Substitutions in a nanobody against a Bacillales DUF503 domain-containing protein

Target, the DUF503 domain-containing protein: MIIGTMTCHCRVPASTSLKDKRRVIKSVITRIKNRYNVSIAEVDMQDHQQLATIGMGVVANTKKQVERELNFALKVLDGEHELEVLSVDHWVG

Starting nanobody, numbered sequentially along the chain: QVQLVESGGALVQPGGSLRLSCAASGFTLSDYGTRWYRQAPGKEREWVAGMNNGGDRLSYEDSVKGRFTISRDDARNTVYLQMNSLKPEDTAVYYCNVLTVLNYWGQGTQVTVSS

Structure prediction before any mutation:
């Protein structure tokens, strides 16, 4: 059993309110949940008007499968026009 | 083997310009989003600029907007950071990285802006 996690440090540059930021974050999280078998949530910066930290987790049989699933989810985040992924940290066990 | 090698850092005077290069090997840069970061002594590493994997969306940290430009040469598998109107506050070690599950950091390249 292999477990992988990724922490994505993001910003919503056009956000002018906490409500604006949360709308963008909730939308992208829902889209990833609907497409991929990943556990995903906003895990830090919940009260920041523009910043958000999104955490993701995957369990699979191989390291390669874990990495593939996390990469798919990351590409959705990087492709979202309202969101900027600033950096990622990940761990695979 | 994934490898990222930063180069082009130098000592420059305020108002000067530099172009940093980040050469990638072991993978194709255009498959991933790319990011430039910098770290000044005693500070946390901070994001400076980014390009998505398609190369059609560029973004910059507010303090460098209008002065720095990220670009990519797919034939050379290299991403660049053109830095103009340099200020002493831009003094840092500069790093490039790609948005992937494999988090590889190079040694960085030192930029020093001093009169």
């Amino acid at each position: 059993m292999i477990i992988g996690t990724m922490t994505c440090h993001c910003r919503v540059p056009a956000s002018t309110s906490l409500k604006d930021k949360r709308r963008v974050i909730k939308s992208v999280i829902t889209r990833i949940k609907n497409r991929y078998n990943v556990s995903i949530a906003e895990v830090d910066m919940q009260d920041h008007q523009q910043l958000a930290t999104i955490g993701m987790g995957v369990v699979a049989n191989t390291k390669k499968q874990v990495e593939r699933e996390l990469n798919f989810a990351l590409k959705v985040l990087d492709g979202e026009h309202e969101l900027e992924v600033l950096s990622v940290d990940h761990w695979v066990g | 083997q994934v490898q990222l090698v930063e180069s082009g850092g130098a000592l420059v005077q305020p108002g000067g310009s530099l172009r940093l290069s980040c050469a990638a090997s072991g993978f194709t840069l255009s498959d991933y989003g790319t990011r430039w970061y910098r770290q000044a002594p005693g500070k946390e590493r901070e994001w400076v600029a980014g390009m998505n994997n398609g190369g059609d969306r560029l973004s910059y940290e507010d303090s460098v907007k209008g002065r720095f430009t990220i670009s990519r040469d797919d034939a050379r598998n290299t991403v660049y950071l053109q830095m103009n109107s340099l200020k002493p506050e831009d003094t840092a070690v500069y790093y490039c990285n790609v948005l992937t599950v494999l988090n590889y950091w190079g040694q960085g390249t030192q930029v020093t802006v001093s009169s």

All structures and binding effects described here were computed with a model, and none was measured.

1. R57Q, in CDR2, made no appreciable difference to the score, and the starting design remained the reference. Arg57 had hydrogen-bonded to the backbone of target Leu83. Gln57 bonded instead to the backbone of Glu80, in the same target loop, and rested against His81. One loop contact apparently served as well as another, with no need for a positive charge.

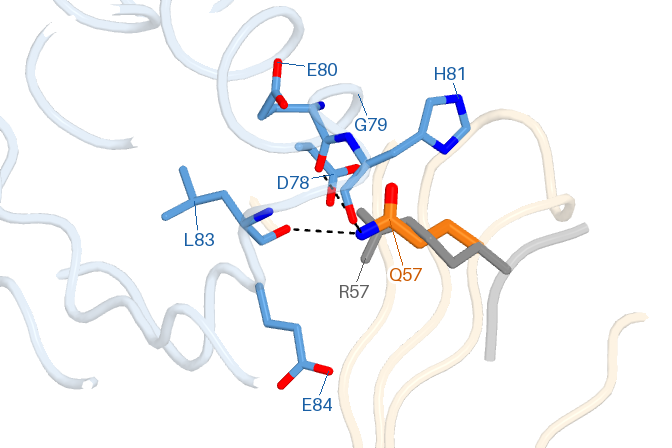
R57Q near target Glu80, His81 and Leu83, with the old side chain in gray, the new one in orange and target residues in blue. These views use one predicted model apiece and draw its polar contacts as dashes; the description keeps to bonds found in a majority of the models.

2. R35K, in CDR1, was strongly disfavored by the calculation. Arg35 had formed a salt bridge with Asp78 on the target helix and a hydrogen bond to the backbone of Val85 on a target strand. With lysine, the model could not place the nanobody reliably. Since the charge was preserved, the likely loss was the guanidinium group, whose reach and multiple donors can serve both partners at once.

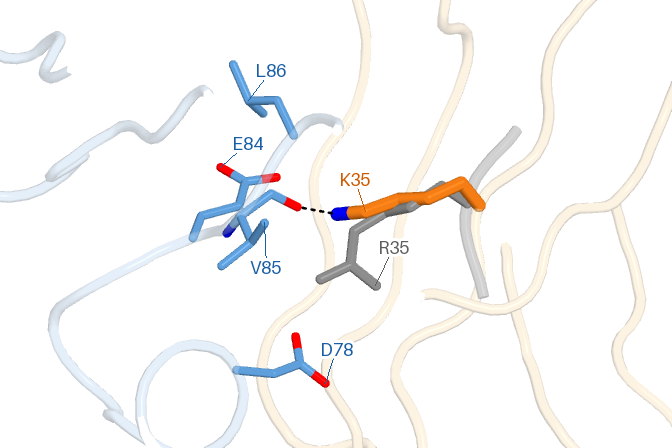
R35K with target Asp78 and Val85.

3. The predicted effect of S59R, in CDR2, was negative. Ser59 had lain against Glu84 on the target strand, so an arginine might have been expected to find a salt bridge. No dependable binding mode emerged, however, and the contacts could not explain the loss.

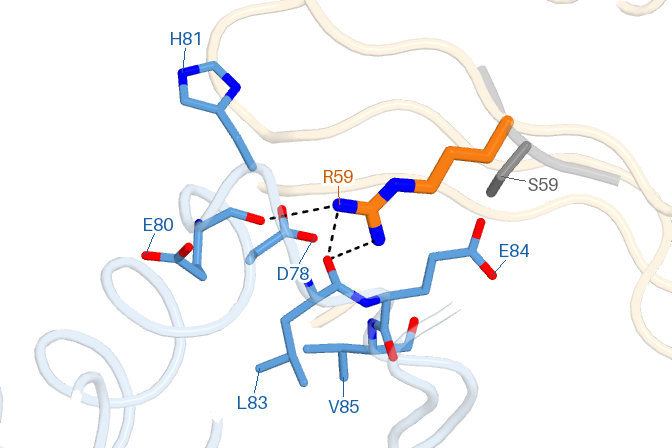
S59R with target Glu84 and neighboring residues.

4. S59N was computed to be unfavorable. The serine's contact with target Glu84 gave way to an uncertain pose. Taken with the arginine result, this suggested that a larger, strongly polar side chain suited the site poorly, whether charged or neutral.

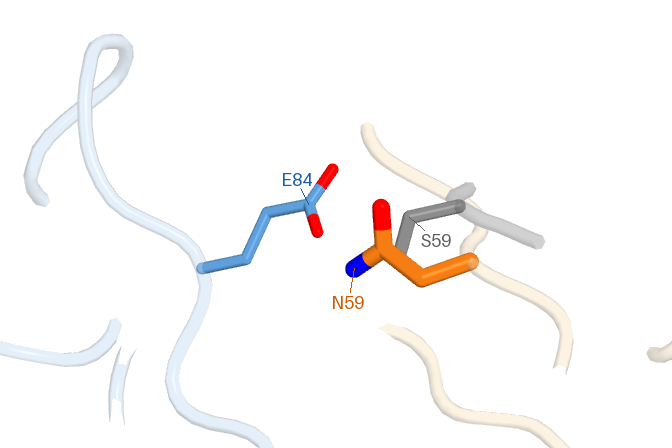
S59N beside target Glu84.

5. The design with R35H was far inferior by the score, and its position on the target was poorly defined. Histidine is shorter than arginine and mostly uncharged at neutral pH, so it probably could not span target Asp78 and the Val85 backbone. As with lysine, the result pointed to a specific need for arginine.

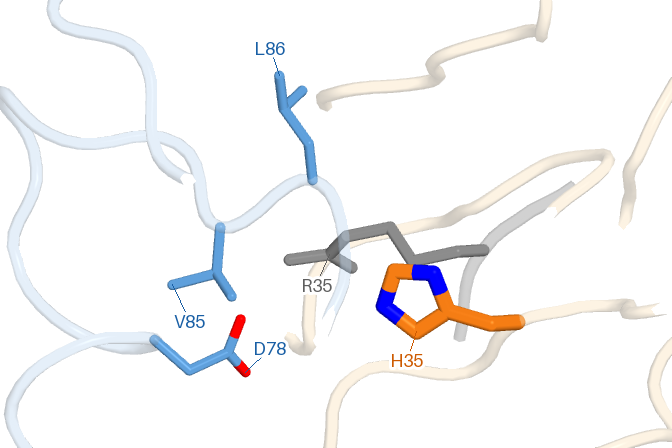
R35H with target Asp78, Val85 and Leu86.

6. Together, the CDR3 substitutions L99D and V101A had a large negative predicted effect. Leu99 had sat between the target's helix and strand, against Leu74, Asp78, Val85 and Val88. Val101 had touched target Met6, Glu67, Leu70, Asn71 and His90. The variant had no reliable pose. Aspartate would bring a negative charge among hydrophobic residues and close to Asp78, while alanine would fill less space, but the two effects could not be separated.

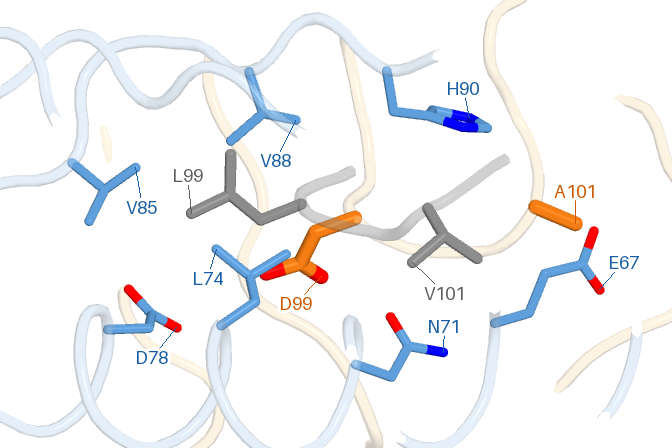
L99D and V101A laid onto the earlier design's pose, with target Asn71, Leu74, Asp78, Val88 and His90.

7. S59F was strongly favored by the calculation, and this design became the reference. Phe59 kept the serine's contact with target Glu84 and extended to Leu86, while the nanobody's framework Tyr37 stopped packing against that leucine. The ring probably covered both the leucine and the aliphatic part of the glutamate. A site that favored nonpolar surface would also account for the arginine and asparagine results.

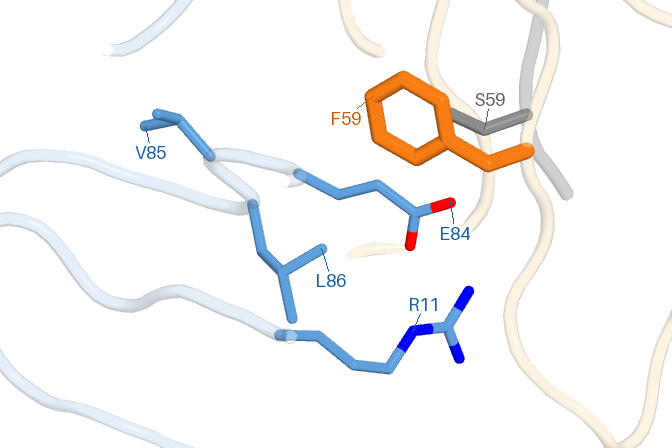
S59F with target Glu84 and Leu86.

8. N53V, in CDR2, was neutral by the score and was not retained. Asn53 had only grazed target Asp78, whereas Val53 packed against it and formed a hydrogen bond through its own backbone. The backbone of nanobody Asp31 also gained a bond to target Lys75. These extra contacts along the helix brought no computed benefit.

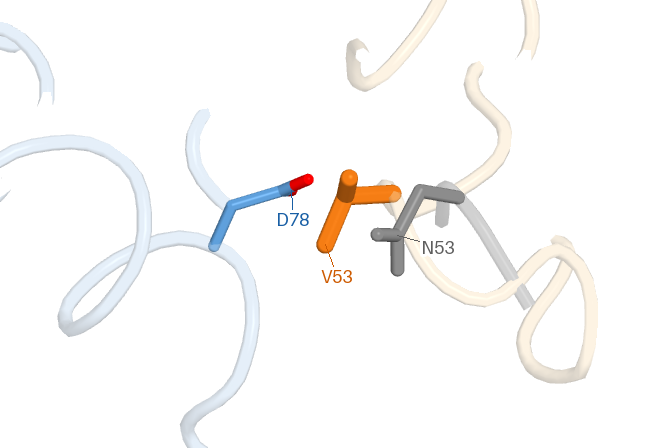
N53V beside target Asp78.

9. Combining G33P in CDR1 with L99I in CDR3 was computed to be highly unfavorable. Pro33 pressed against target Asp78, which the glycine had scarcely reached. Ile99 kept target Leu74 but exchanged Asp78 and Val85 for Ser87 and Val88, and nanobody Thr100 lost its hydrogen bond to target Asn71. The rigid proline, the β-branched isoleucine or both may have disturbed the fit against the helix.

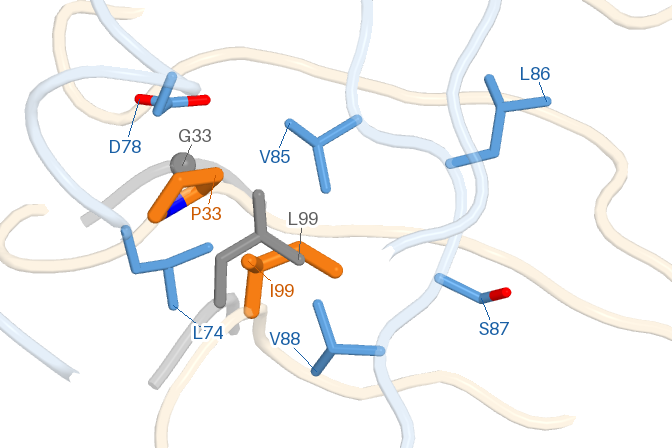
G33P and L99I with target Leu74, Asp78, Val85, Ser87 and Val88.

10. The calculation heavily disfavored R35S with F59G. The pair removed the arginine that linked target Asp78 to Val85 and the ring that covered target Glu84 and Leu86, and no convincing complex was obtained. Earlier single substitutions had shown both positions to be sensitive, so either could have contributed.

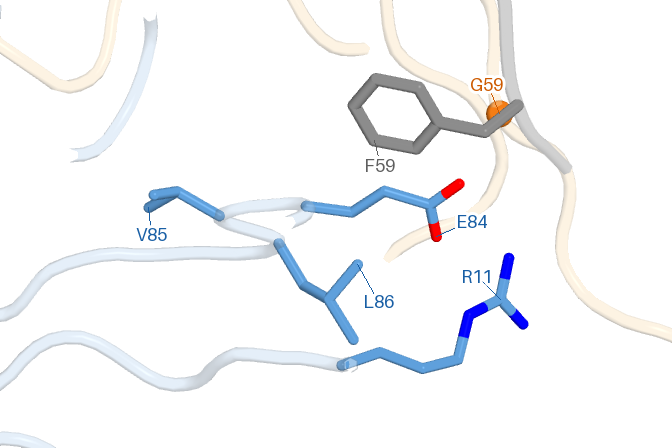
F59G laid onto the earlier design's pose, with target Glu84, Val85 and Leu86.

11. For D31K, in CDR1, the predicted effect was strongly negative. Asp31 had made only marginal contact with target Lys75, yet the variant could not be placed with confidence. Reversing the charge may have introduced repulsion from that lysine, although so faint a contact hardly explained the size of the loss.

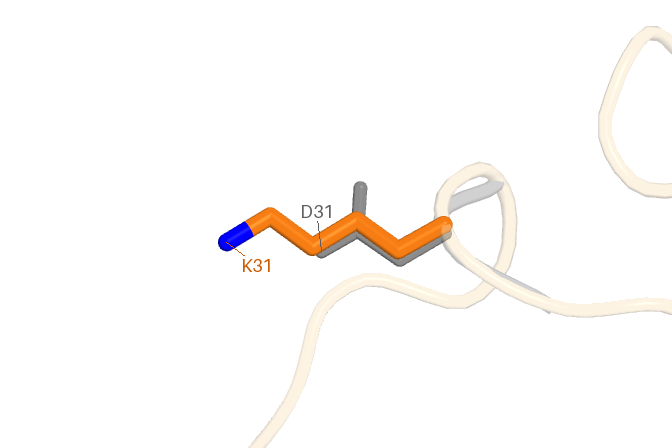
D31K laid onto the earlier design's pose, with no target residue close enough to be drawn.

12. The design carrying N53Y and R57M was superior by the score and became the reference. Where Asn53 had brushed target Asp78, Tyr53 lay across Lys75, Asp78 and Gly79 at the end of the helix, with its backbone bonded to Asp78. In the previous reference, Arg57 had touched target His81 and bonded to the Glu80 backbone. Met57 kept only the His81 contact, and nanobody Asp56 gained a hydrogen bond to that histidine. Broader coverage of the helix end and loop may have helped, but neither substitution could be credited alone.

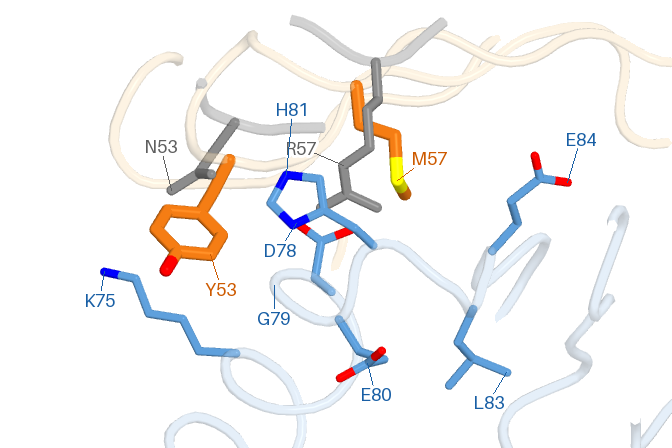
N53Y and R57M with target Lys75, Asp78, Gly79, Glu80 and His81.

13. Y53E together with V101S was markedly disfavored by the calculation. Glu53 left the helix end and hydrogen-bonded to target His90, far along the strand, implying a different binding pose. Ser101 only skimmed His90, losing the valine's packing on target Met6, Glu67, Leu70 and Asn71 and its backbone bonds to Asn71 and His90. A small polar side chain may have been unable to hold CDR3 there, though this pair alone could not assign the loss.

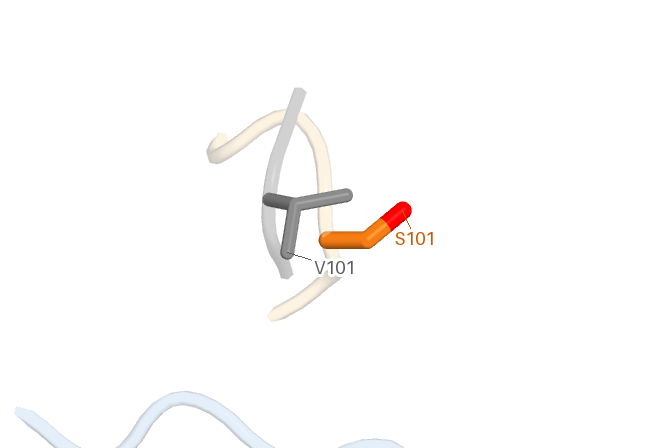
V101S, with the old binder laid onto the new pose and no target residue close enough to be drawn.

14. Y53E on its own was computed to be about neutral, and the reference kept its tyrosine. Glu53 preserved the backbone bond to target Asp78 and replaced the ring's packing with a salt bridge to Lys75, apparently an even trade. This implicated V101S in the preceding loss, at least alongside Glu53, and supported the need for a hydrophobic side chain at nanobody position 101.

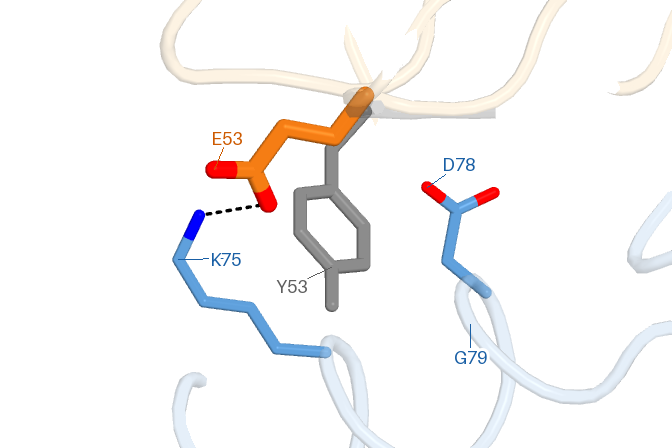
Y53E with target Lys75, Asp78 and Gly79.

15. F59Y combined with L99P was inferior by the score. Tyr59 kept target Glu84 and Leu86 and added both packing and a hydrogen bond at Val85, the latter to its backbone. Pro99 retained only target Val88, giving up Leu74, Asp78 and Val85. Nanobody Asn52, Asp56 and Thr100 made new contacts, but Thr100 lost its bond to target Asn71, Val101 stopped packing on that residue, and Tyr53 left target Gly79. The contacts hinted at the proline as the cause, although the tyrosine was not tested alone.

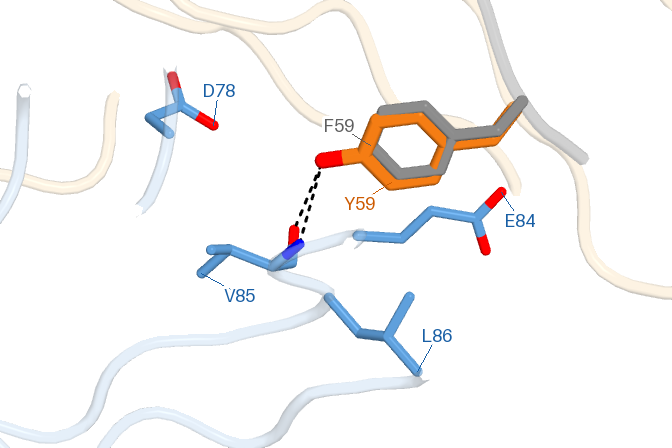
F59Y with target Glu84, Val85 and Leu86.

16. L99Y had a negative predicted effect. Tyr99 touched target Leu74 and Val88 but missed Asp78 and Val85. Nanobody Thr100, Val101 and Tyr53 lost contacts with target Asn71, Met6 and Gly79, respectively, while Met57 gained target Glu84 and Asn103 gained target His90. The ring seemed to fit less well than leucine between helix and strand. As in the isoleucine and proline designs, the Thr100 bond to Asn71 had gone, suggesting that Leu99 helped seat CDR3.

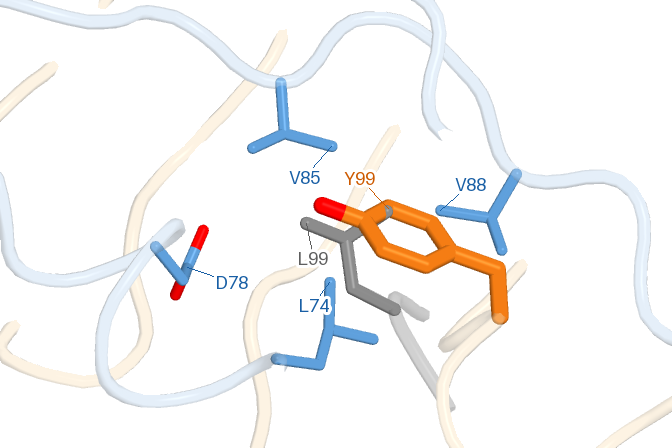
L99Y with target Leu74, Asp78, Val85 and Val88.

17. Y53F with M57Y left the score essentially unchanged, and neither was carried forward. Phe53 kept the packing and backbone bond at target Asp78 but lost Lys75 and Gly79. Tyr57 traded the methionine's contact with target His81 for packing and a hydrogen bond at Glu84. The changes may have offset each other, though both positions had already tolerated quite different side chains.

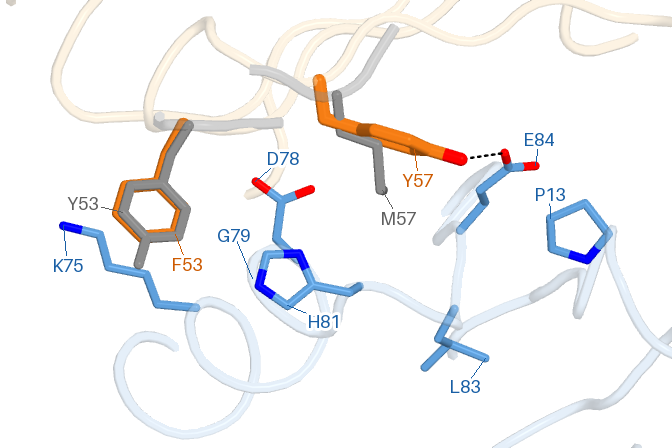
Y53F and M57Y with target Lys75, Asp78, Gly79, His81 and Glu84.

18. G54L, in CDR2, was computed to be favorable, and this design became the reference. Gly54 had made no consistent contact with the target, and Leu54 only just reached target Gly79. That light touch did not readily explain the gain. Replacing a flexible glycine may have steadied CDR2, but the contacts did not establish this.

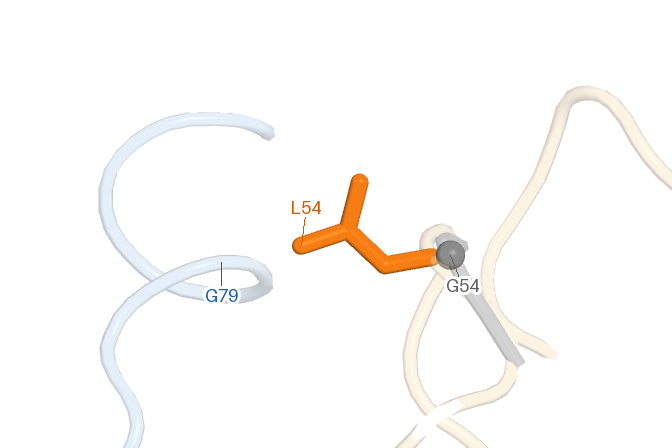
G54L near target Gly79.

The best design carried N53Y, G54L, R57M and S59F, all in CDR2. It was far superior to the starting nanobody by the score, and its interface was predicted with confidence.

Final sequence: QVQLVESGGALVQPGGSLRLSCAASGFTLSDYGTRWYRQAPGKEREWVAGMNYLGDMLFYEDSVKGRFTISRDDARNTVYLQMNSLKPEDTAVYYCNVLTVLNYWGQGTQVTVSS

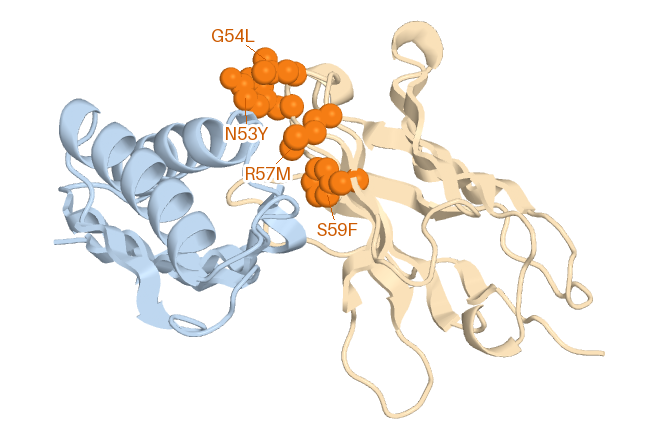
The final complex, with the target in pale blue, the nanobody in pale orange and the side chains that differ from the start as orange spheres.

The predictions favored a binder that engaged both the target helix from Glu67 to Gly79 and the strand from Glu84 to His90. Nanobody Arg35 linked the two through target Asp78 and the Val85 backbone, and neither lysine nor histidine could stand in for it. Leu99 packed among target Leu74, Asp78, Val85 and Val88, and every design that replaced it scored worse. Hydrophobic Val101 fitted against target Met6, Leu70 and their neighbors, with its backbone bonded to Asn71 and His90. Phe59, over target Glu84 and Leu86, gave the largest single computed gain. Framework residues Tyr37, Trp47, Tyr60 and Asp62 added contacts around target Leu86 and Arg11, but were never varied.

The calculations allowed more freedom around the end of the target helix and the following loop. Nanobody position 53 accepted aromatic, aliphatic or acidic side chains, position 57 accepted polar or nonpolar ones, and leucine was favored over glycine at 54. The predictions argued against replacing Arg35 or Leu99, making position 101 small and polar, placing arginine or asparagine at 59, or putting lysine at 31, near target Lys75.